The target is a DUF1508 domain-containing protein from Mycobacterium.

Target sequence: MEIQLMRASEASPRFWNVDDGKGRRWTVRSTGFGGHVILNSRGQVVSTSGATGRRILAAVRQITVR

Starting antibody Fv (each chain numbered sequentially; H: marks heavy-chain residues, L: light-chain residues, and no prefix the target's): VH: QVQLVQSGAEVKKPGSSVKVSCKASGGTFDVNSISWVRQAPGQGLEWMGWINRDLDRTNYAQKFQGRVIITADESSNTAYMELNSLKSEDTAVYYCAKVVFSDIIRGGRIVLTLEVIWGQGTMVTVSS VL: DIVLTQTPLSLPVSLGDQASISCRSSQSLLDNFGETYLHWYLQKPGQSPKLLIYKVSNRASGVPDRFSGSGSGTDFTLKISRVEAEDLGVYFCSQDVYHSPVTFGAGTKLELK

This is the structural model for those sequences.
């Protein structure tokens, strides 16, 4: 299993862009009630409990909020 | 089915603190992402903040910044809201709430739907 | 913060009437991605709020089709085509645009004449 490196950037306080450096892109959105959703580039929901979803969330956790 | 159950009513003196609990039960529901909203008697709803442990983020309304602490304990599936330096105007019903996103296939497309689950509310009365 | 102004604050009706409630925001609720984060809740006496409509016009699970939402930008409307006794209570609009703190309208009390 190769470990994919994900890069995240904060577009707004509750909106993040994530990419894998290989052309795949996602957005992570959190409402003011604390829930979140991961969408792929086609707007389809990505499971937050799957391997890809967990790597995306980990990338968001690691960015520094300024 | 999926429920948020909050701790019981409290009577507090000014200057003290209160810590309200919110336990999730049923299904795959958890407290990793919980919001807190309060409602003073006869008044509207006021958002206090949220925690999202999956994103390792907390966010508080500016009015409560420095007085509110929102936490979650995954092992007990319980979230907490602590409000410090209580004043009489903090008398309110305090609600926890959770957004649940789901997808539904319509016409070959995934459509994102939203539900919000609310706790039953906890009355906190601040009086001398 | 985004201010939501509801009108009317009180709406007396007879059962079977059509009801219409307005919510106006101080700023556009359209995000950079084409989504509009305006929601409607009903709170019955002694109960927690319940989501009715999310993102302007989408009915939440279990909400009857007599409830409909419309609007865009800063002006939004909730309509009830035929009011039933179970619809009485206080209606709140709410916004949770990703770059703003969550805010609520003051509420509209739907009550019998």
């Amino acid at each position: 299993m190769e470990i994919q490196l994900m890069r995240a950037s904060e577009a707004s306080p509750r909106f993040w862009n994530v990419d894998d450096g290989k052309g795949r892109r996602w957005t992570v959105r959190s409402t003011g009630f604390g829930g979140h959703v991961i969408l792929n580039s086609r707007g389809q929901v990505v499971s937050t409990s799957g391997a890809t979803g967990r790597r995306i969330l980990a990338a968001v956790r690691q960015i520094t909020v300024r | 089915q999926v429920q948020l159950v909050q701790s019981g009513a409290e009577v507090k003196k000014p200057g003290s603190s209160v810590k309200v609990s919110c336990k999730a039960s049923g299904g795959t529901f958890d407290v990793n992402s919980i919001s807190w909203v309060r409602q003073a008697p006869g008044q509207g709803l006021e958002w206090m903040g949220w925690i999202n442990r999956d994103l390792d983020r907390t966010n508080y309304a500016q009015k409560f910044q420095g007085r509110v602490i929102i936490t979650a304990d995954e092992s007990s599936n319980t979230a907490y809201m602590e409000l410090n330096s209580l004043k009489s105007e903090d008398t309110a019903v305090y609600y926890c709430a959770k957004v649940v996103f789901s997808d539904i296939i319509r016409g070959g497309r995934i459509v994102l739907t939203l539900e919000v689950i609310w706790g039953q509310g906890t009355m906190v009365t601040v009086s001398s | 913060d985004i201010v939501l102004t509801q009108t009317p604050l009180s709406l007396p009706v007879s059962l079977g009437d059509q009801a219409s409630i307005s919510c106006r925001s101080s700023q556009s609720l359209l995000d950079n991605f084409g989504e509009t984060y305006l929601h409607w809740y009903l709170q019955k006496p002694g109960q927690s709020p319940k989501l009715l409509i999310y993102k302007v016009s989408n009915r939440a699970s279990g909400v009857p089709d007599r409830f409909s939402g419309s609007g865009s930008g800063t002006d939004f409307t909730l309509k009830i085509s035929r009011v039933e006794a179970e619809d009485l209570g206080v209606y709140f609009c709410s916004q949770d645009v990703y770059h703003s703190p969550v805010t609520f309208g003051a509420g509209t009390k739907l009550e019998l004449k």

All structures and binding changes described here are computational predictions, not measurements.

The first mutant changes H:leucine 55 to threonine in CDR-H2, where the leucine rests against Trp16, His36 and Val60. This is predicted to weaken binding greatly, and the starting design remains the reference. No reliable pose emerges, though a short, polar side chain plausibly covers this largely hydrophobic patch poorly.

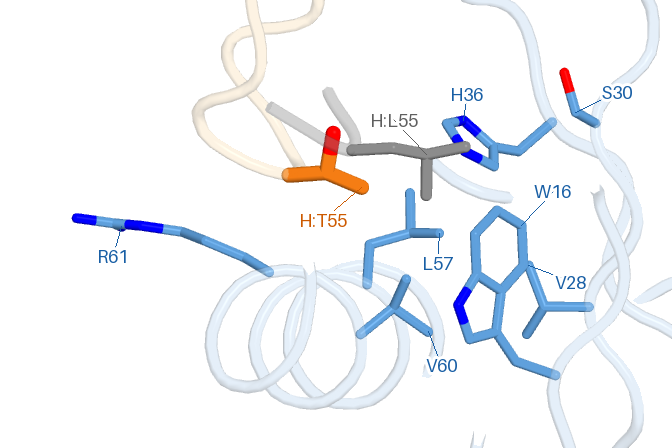
H:leucine 55 (gray) to threonine (orange), with target residues in blue, including Trp16, His36 and Val60. In every panel, a dashed line is a polar contact in that particular model; the text follows the consensus of the predictions, so the two can differ.

In CDR-H3, H:leucine 112, which contacts Val37, is mutated to valine. The modelled interface improves greatly, and this mutant becomes the reference. H:Val112 lies against Leu39 and Val45, while H:Asp103 gains a hydrogen bond to the Val45 backbone and H:Asp54 one to His36. The shorter side chain may let the loop settle better against the target.

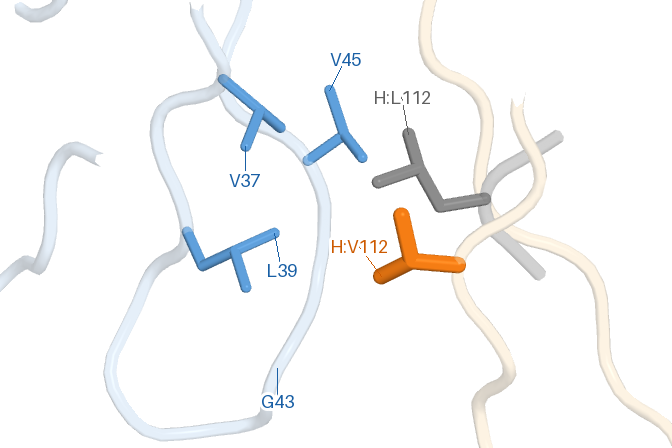
H:leucine 112 to valine, near Val37, Leu39 and Val45.

The next mutation, H:glutamate 115 to aspartate, alters a CDR-H3 residue with no consistent target contact. It is predicted to improve binding and joins the reference. The aspartate makes no lasting contact either, but L:Lys55 no longer sits close to Arg29, so relief of repulsion between those positive charges may be an indirect benefit.

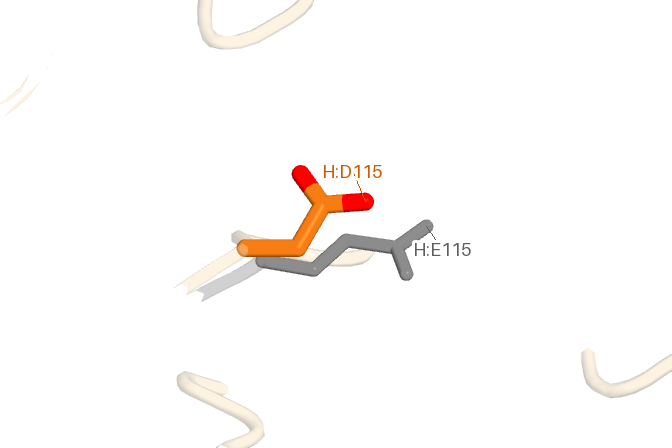
H:glutamate 115 to aspartate, with no target residue near enough to show.

In CDR-L1, L:tyrosine 37 to glutamate replaces a hydrogen-bond partner of Arg29. The change is predicted to boost binding and is carried forward. L:Glu37 only grazes Arg14 and Arg29, but its negative charge probably suits their positive ones. L:Phe33 also gains contacts with Phe15 and Arg29.

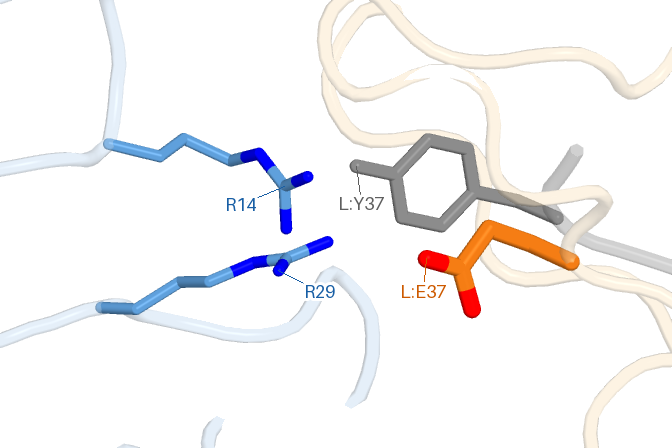
L:tyrosine 37 to glutamate, beside Arg14 and Arg29.

One mutant combines H:aspartate 56 to glycine with L:phenylalanine 33 to valine. The aspartate lies against Arg61, and the phenylalanine against Arg14, Phe15 and Arg29. Together the mutations are predicted to strengthen binding, and both enter the reference. The new residues only brush the target, while the H:Leu55 backbone gains a hydrogen bond to Thr64. Glycine's flexibility might permit that bond, but neither mutation can be credited alone.

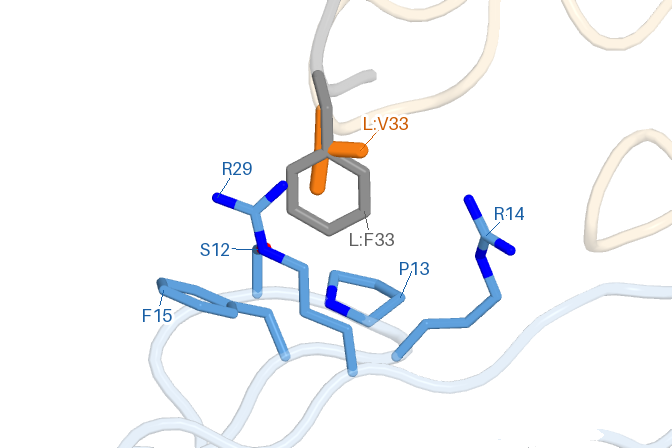
L:phenylalanine 33 to valine, near Arg14, Phe15 and Arg29.

H:leucine 55 to isoleucine alters a residue that now touches Trp16 and His36 and bonds to Thr64 through its backbone. The modelled interface deteriorates sharply, so the reference stands. Isoleucine keeps these contacts and adds Val60, but H:Asp54 loses its His36 hydrogen bond and its Leu57 contact. Like threonine, isoleucine branches next to the backbone, which may distort this part of the loop.

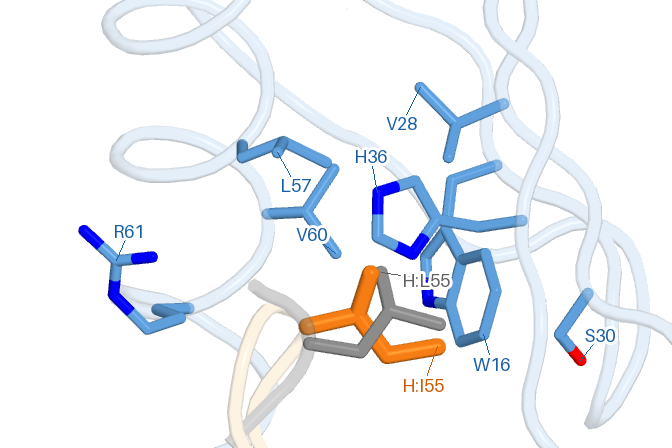
H:leucine 55 to isoleucine, near Trp16, His36 and Val60.

H:aspartate 54 to glutamate is paired with L:glutamate 37 to aspartate. H:Asp54 hydrogen-bonds to His36, touches Leu57 and bonds to Arg61 through its backbone, while L:Glu37 forms a salt bridge with Arg14 in the current reference. The pair is predicted to impair binding and is dropped. H:Glu54 keeps the same contacts, whereas L:Asp37 loses hold of the target. The shorter acid probably cannot reach Arg14, although the two effects are not separated.

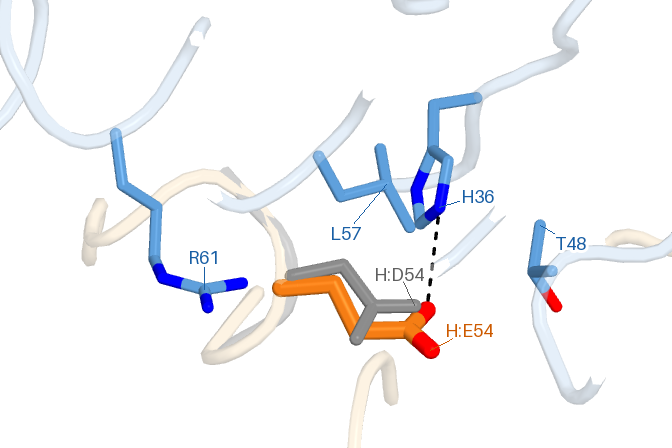
H:aspartate 54 to glutamate, with His36, Leu57 and Arg61.

In CDR-L3, L:valine 102 to lysine changes a residue that sits against the target's Phe33. This is predicted to be very harmful and is not kept. The mutant has no dependable pose; a long, charged side chain would presumably be hard to bury beside that aromatic ring.

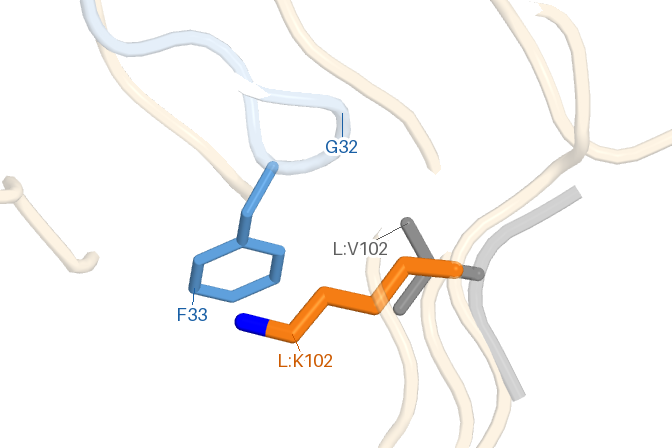
L:valine 102 to lysine, overlaid on the reference pose near the target's Gly32 and Phe33.

H:serine 35 to leucine, in CDR-H1, alters another neighbor of the target's Phe33. Binding is predicted to diminish steeply, and the serine stays. Leucine still touches the ring, but the framework residues H:Val37 and H:Trp47 no longer do, and the hydrogen bond from H:Asp54 to His36 disappears. The extra bulk seems to keep Phe33 from seating fully in its pocket.

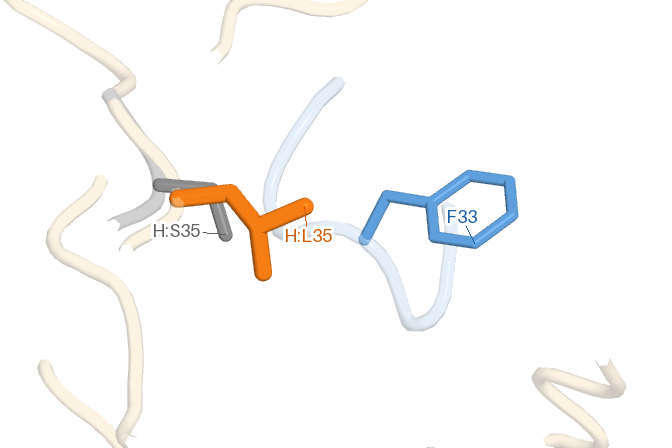
H:serine 35 to leucine, beside the target's Phe33.

L:valine 33, in only glancing contact with Ser12, Arg14 and Arg29, is mutated to proline. Predicted binding is essentially unchanged, and the reference keeps its valine. Proline just grazes Arg14, and L:Asn32 loses a hydrogen bond to the Pro13 backbone, suggesting that this edge of the interface has some tolerance.

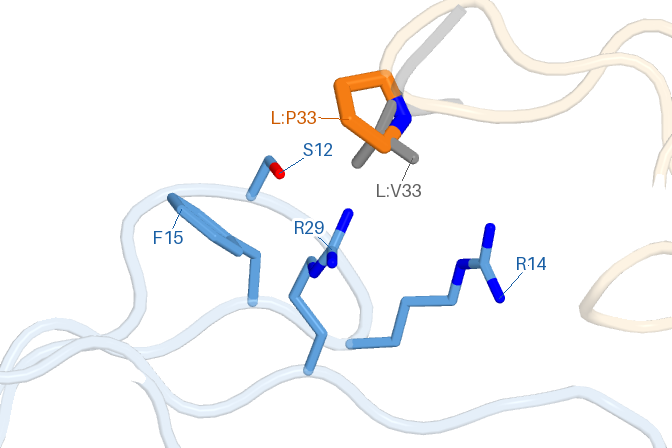
L:valine 33 to proline, near Ser12, Arg14 and Arg29.

H:valine 112 to tryptophan places a large ring where the valine meets Leu39 and Val45. The mutation is predicted to impair binding severely and is discarded. Tryptophan touches the same residues, so the contacts alone do not explain the result. Since valine also outperforms leucine, the site probably has room for only a compact side chain.

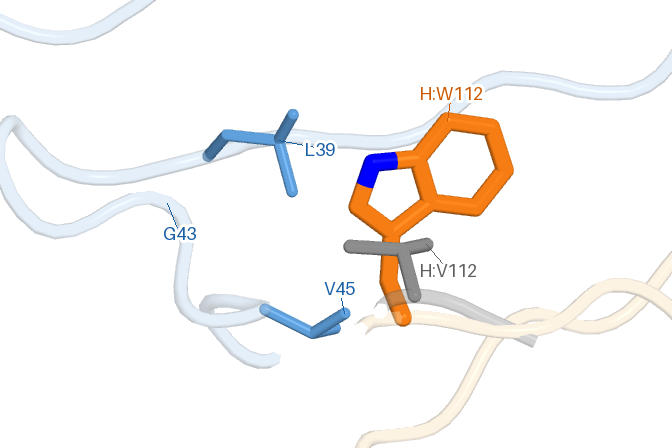
H:valine 112 to tryptophan, against Leu39 and Val45.

Another mutant joins H:leucine 55 to phenylalanine with H:aspartate 103 to arginine. The leucine rests on Trp16 and His36; the aspartate, in CDR-H3, touches Gln44 and Val45 and hydrogen-bonds to the Val45 backbone. The combination is predicted to weaken binding drastically, and neither mutation is kept. No trustworthy pose is found. Crowding by the ring, loss of the aspartate's hydrogen bond, or both could be responsible.

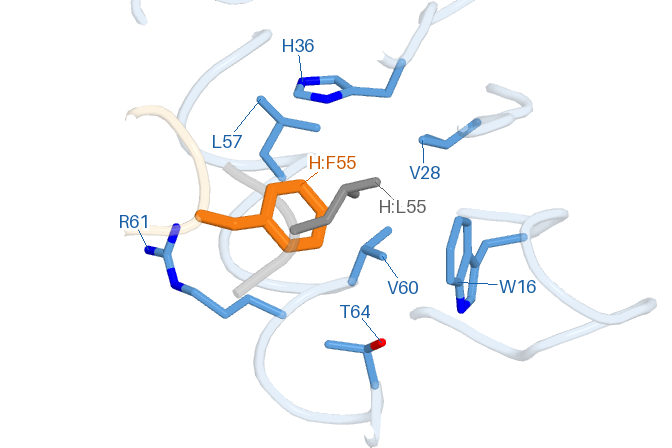
H:leucine 55 to phenylalanine, near Trp16, His36 and Thr64.

H:aspartate 103 to leucine changes that partner of Gln44 and Val45 on its own. The modelled interface deteriorates greatly, leaving the reference as it is. Leucine still touches Val45 but loses Gln44 and the hydrogen bond, and farther away H:Asp54 no longer bonds to His36. Neither leucine nor arginine can accept a hydrogen bond through its side chain, which may be what this position needs.

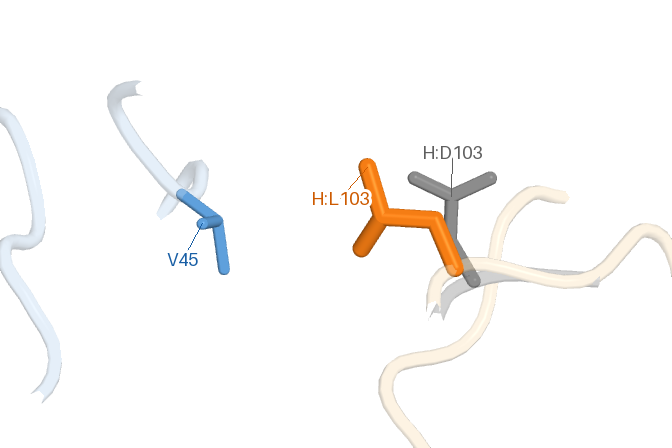
H:aspartate 103 to leucine next to Val45, with the reference binder overlaid on the mutant's pose.

H:serine 35 to arginine comes together with L:aspartate 96 to arginine. The serine borders the target's Phe33, and the aspartate, in CDR-L3, hydrogen-bonds to the backbone of Gly32 and Phe33. The pair is predicted to be highly harmful and is set aside. No credible pose results. Long, positive side chains would likely crowd the pocket and forfeit the aspartate's bonds, but the share of each is unknown.

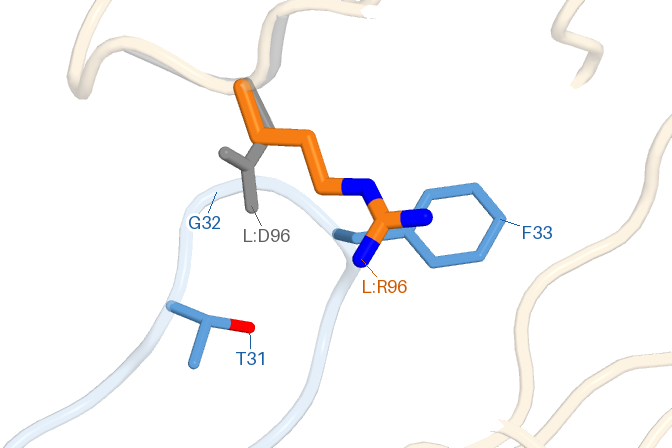
L:aspartate 96 to arginine, overlaid on the reference pose near the target's Thr31, Gly32 and Phe33.

H:leucine 55 to threonine returns, this time with L:glutamate 35 to aspartate. The leucine covers Trp16 and His36, while the CDR-L1 glutamate only skims Arg29. Predicted binding diminishes sharply, and the reference is retained. Again there is no reliable pose. Threonine alone has the same effect in the starting design, so it is the likelier cause, and little can be said about the aspartate.

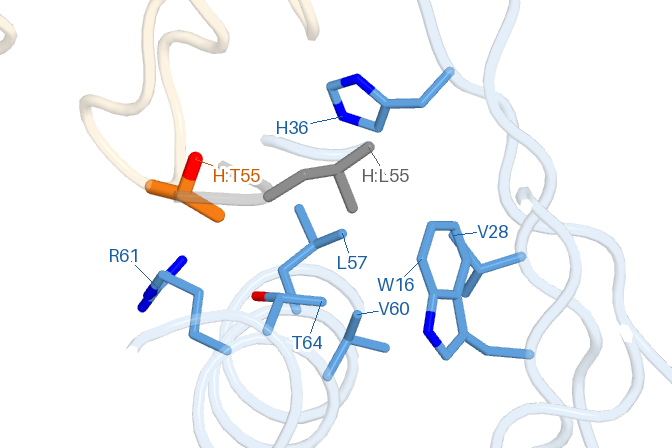
H:leucine 55 to threonine, overlaid on the reference pose near Trp16, His36 and Thr64.

H:aspartate 54 to phenylalanine replaces the residue that contacts Leu57 and hydrogen-bonds with His36 and Arg61. It is predicted to weaken binding and is not adopted. The ring lies against His36, Thr48 and Leu57, but both hydrogen bonds are gone and H:Leu55 loses touch with His36. The added nonpolar contact apparently does not make up for these losses.

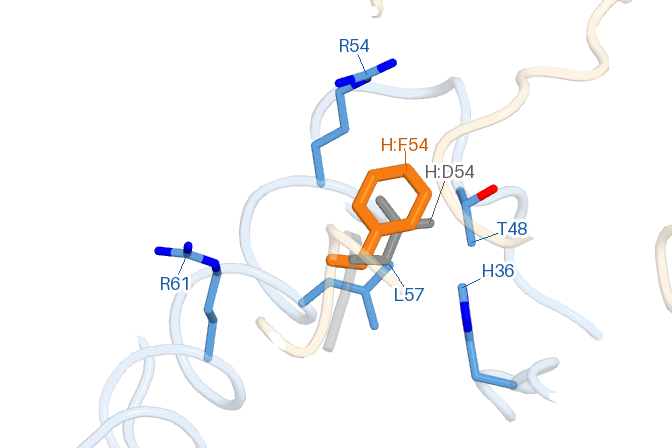
H:aspartate 54 to phenylalanine, among His36, Thr48, Leu57 and Arg61.

In CDR-H3, H:valine 99 to threonine alters a residue resting on the target's Phe33 and Gly35. This is predicted to be harmless but no help, so valine stays. The similarly shaped threonine touches Thr31, Phe33 and Gly35 only lightly. New backbone hydrogen bonds, from L:Asp96 to Gly32 and from L:Tyr98 to Arg14, may offset the looser fit.

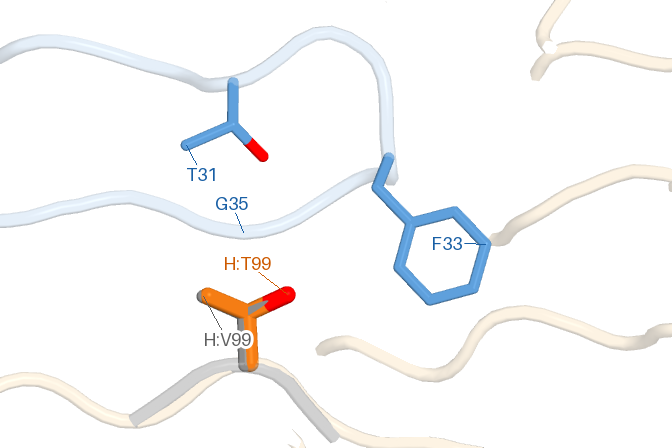
H:valine 99 to threonine, near the target's Thr31, Phe33 and Gly35.

H:serine 35 to glycine removes a small side chain from beside the target's Phe33. The modelled interface deteriorates greatly, and the reference is unchanged. Glycine scarcely reaches the ring, L:Asp96 loses its hold on Phe33, and H:Asp54 loses its bond to His36. Taken with leucine and arginine, this suggests a pocket wall that tolerates neither extra bulk nor a gap.

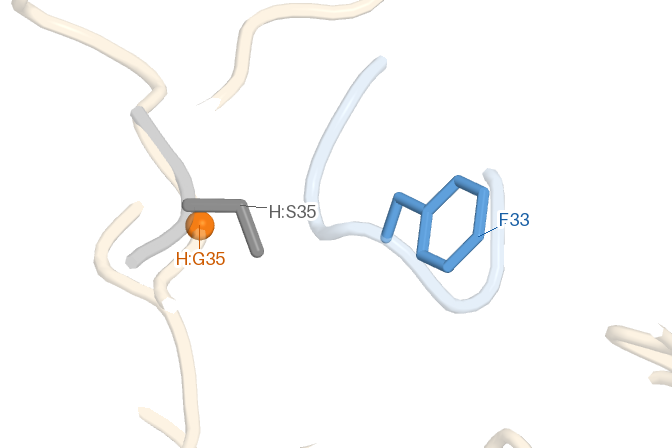
H:serine 35 to glycine, beside the target's Phe33.

The best design overall is the standing reference, predicted to bind far more strongly than the start. It carries H:aspartate 56 to glycine, H:leucine 112 to valine, H:glutamate 115 to aspartate, L:phenylalanine 33 to valine and L:tyrosine 37 to glutamate.

Final sequence: VH: QVQLVQSGAEVKKPGSSVKVSCKASGGTFDVNSISWVRQAPGQGLEWMGWINRDLGRTNYAQKFQGRVIITADESSNTAYMELNSLKSEDTAVYYCAKVVFSDIIRGGRIVVTLDVIWGQGTMVTVSS VL: DIVLTQTPLSLPVSLGDQASISCRSSQSLLDNVGETELHWYLQKPGQSPKLLIYKVSNRASGVPDRFSGSGSGTDFTLKISRVEAEDLGVYFCSQDVYHSPVTFGAGTKLELK

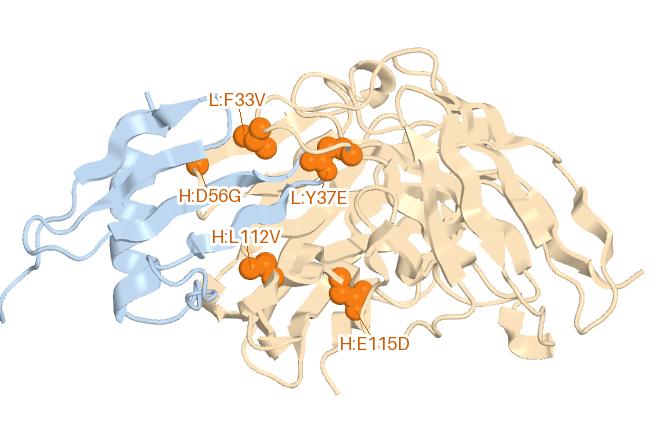
The whole final complex, with the target pale blue, the binder pale orange and side chains that differ from the start as orange spheres.

Against this target, the predictions favor a snug, mostly nonpolar pocket for its Phe33, lined by H:Val37, H:Trp47, H:Trp50, H:Val99, H:Trp118 and L:Val102. They favor a small serine at H:35, with L:Asp96 securing the backbone of Gly32 and Phe33.

Around His36, the preferred arrangement has hydrogen bonds from H:Asn52 and H:Asp54, and leucine specifically at H:55, against Trp16. Along CDR-H3, it has H:Phe101 on Thr31, His36 and Val37, a compact hydrophobic residue at H:112 for Leu39 and Val45, and aspartate at H:103 for the Val45 backbone. Near Arg14, the predictions favor an acid long enough to reach it, as L:Glu37 is. Away from direct contact, they prefer aspartate to glutamate at H:115.

The changes to avoid are bulk, positive charge or a gap in the Phe33 pocket, branching next to the backbone at H:55, a large ring at H:112, and nonpolar replacements for the aspartates at H:54 and H:103. The modelled gains come from smaller side chains and better-matched charge, while every mutant that enlarges a side chain is predicted to bind more weakly.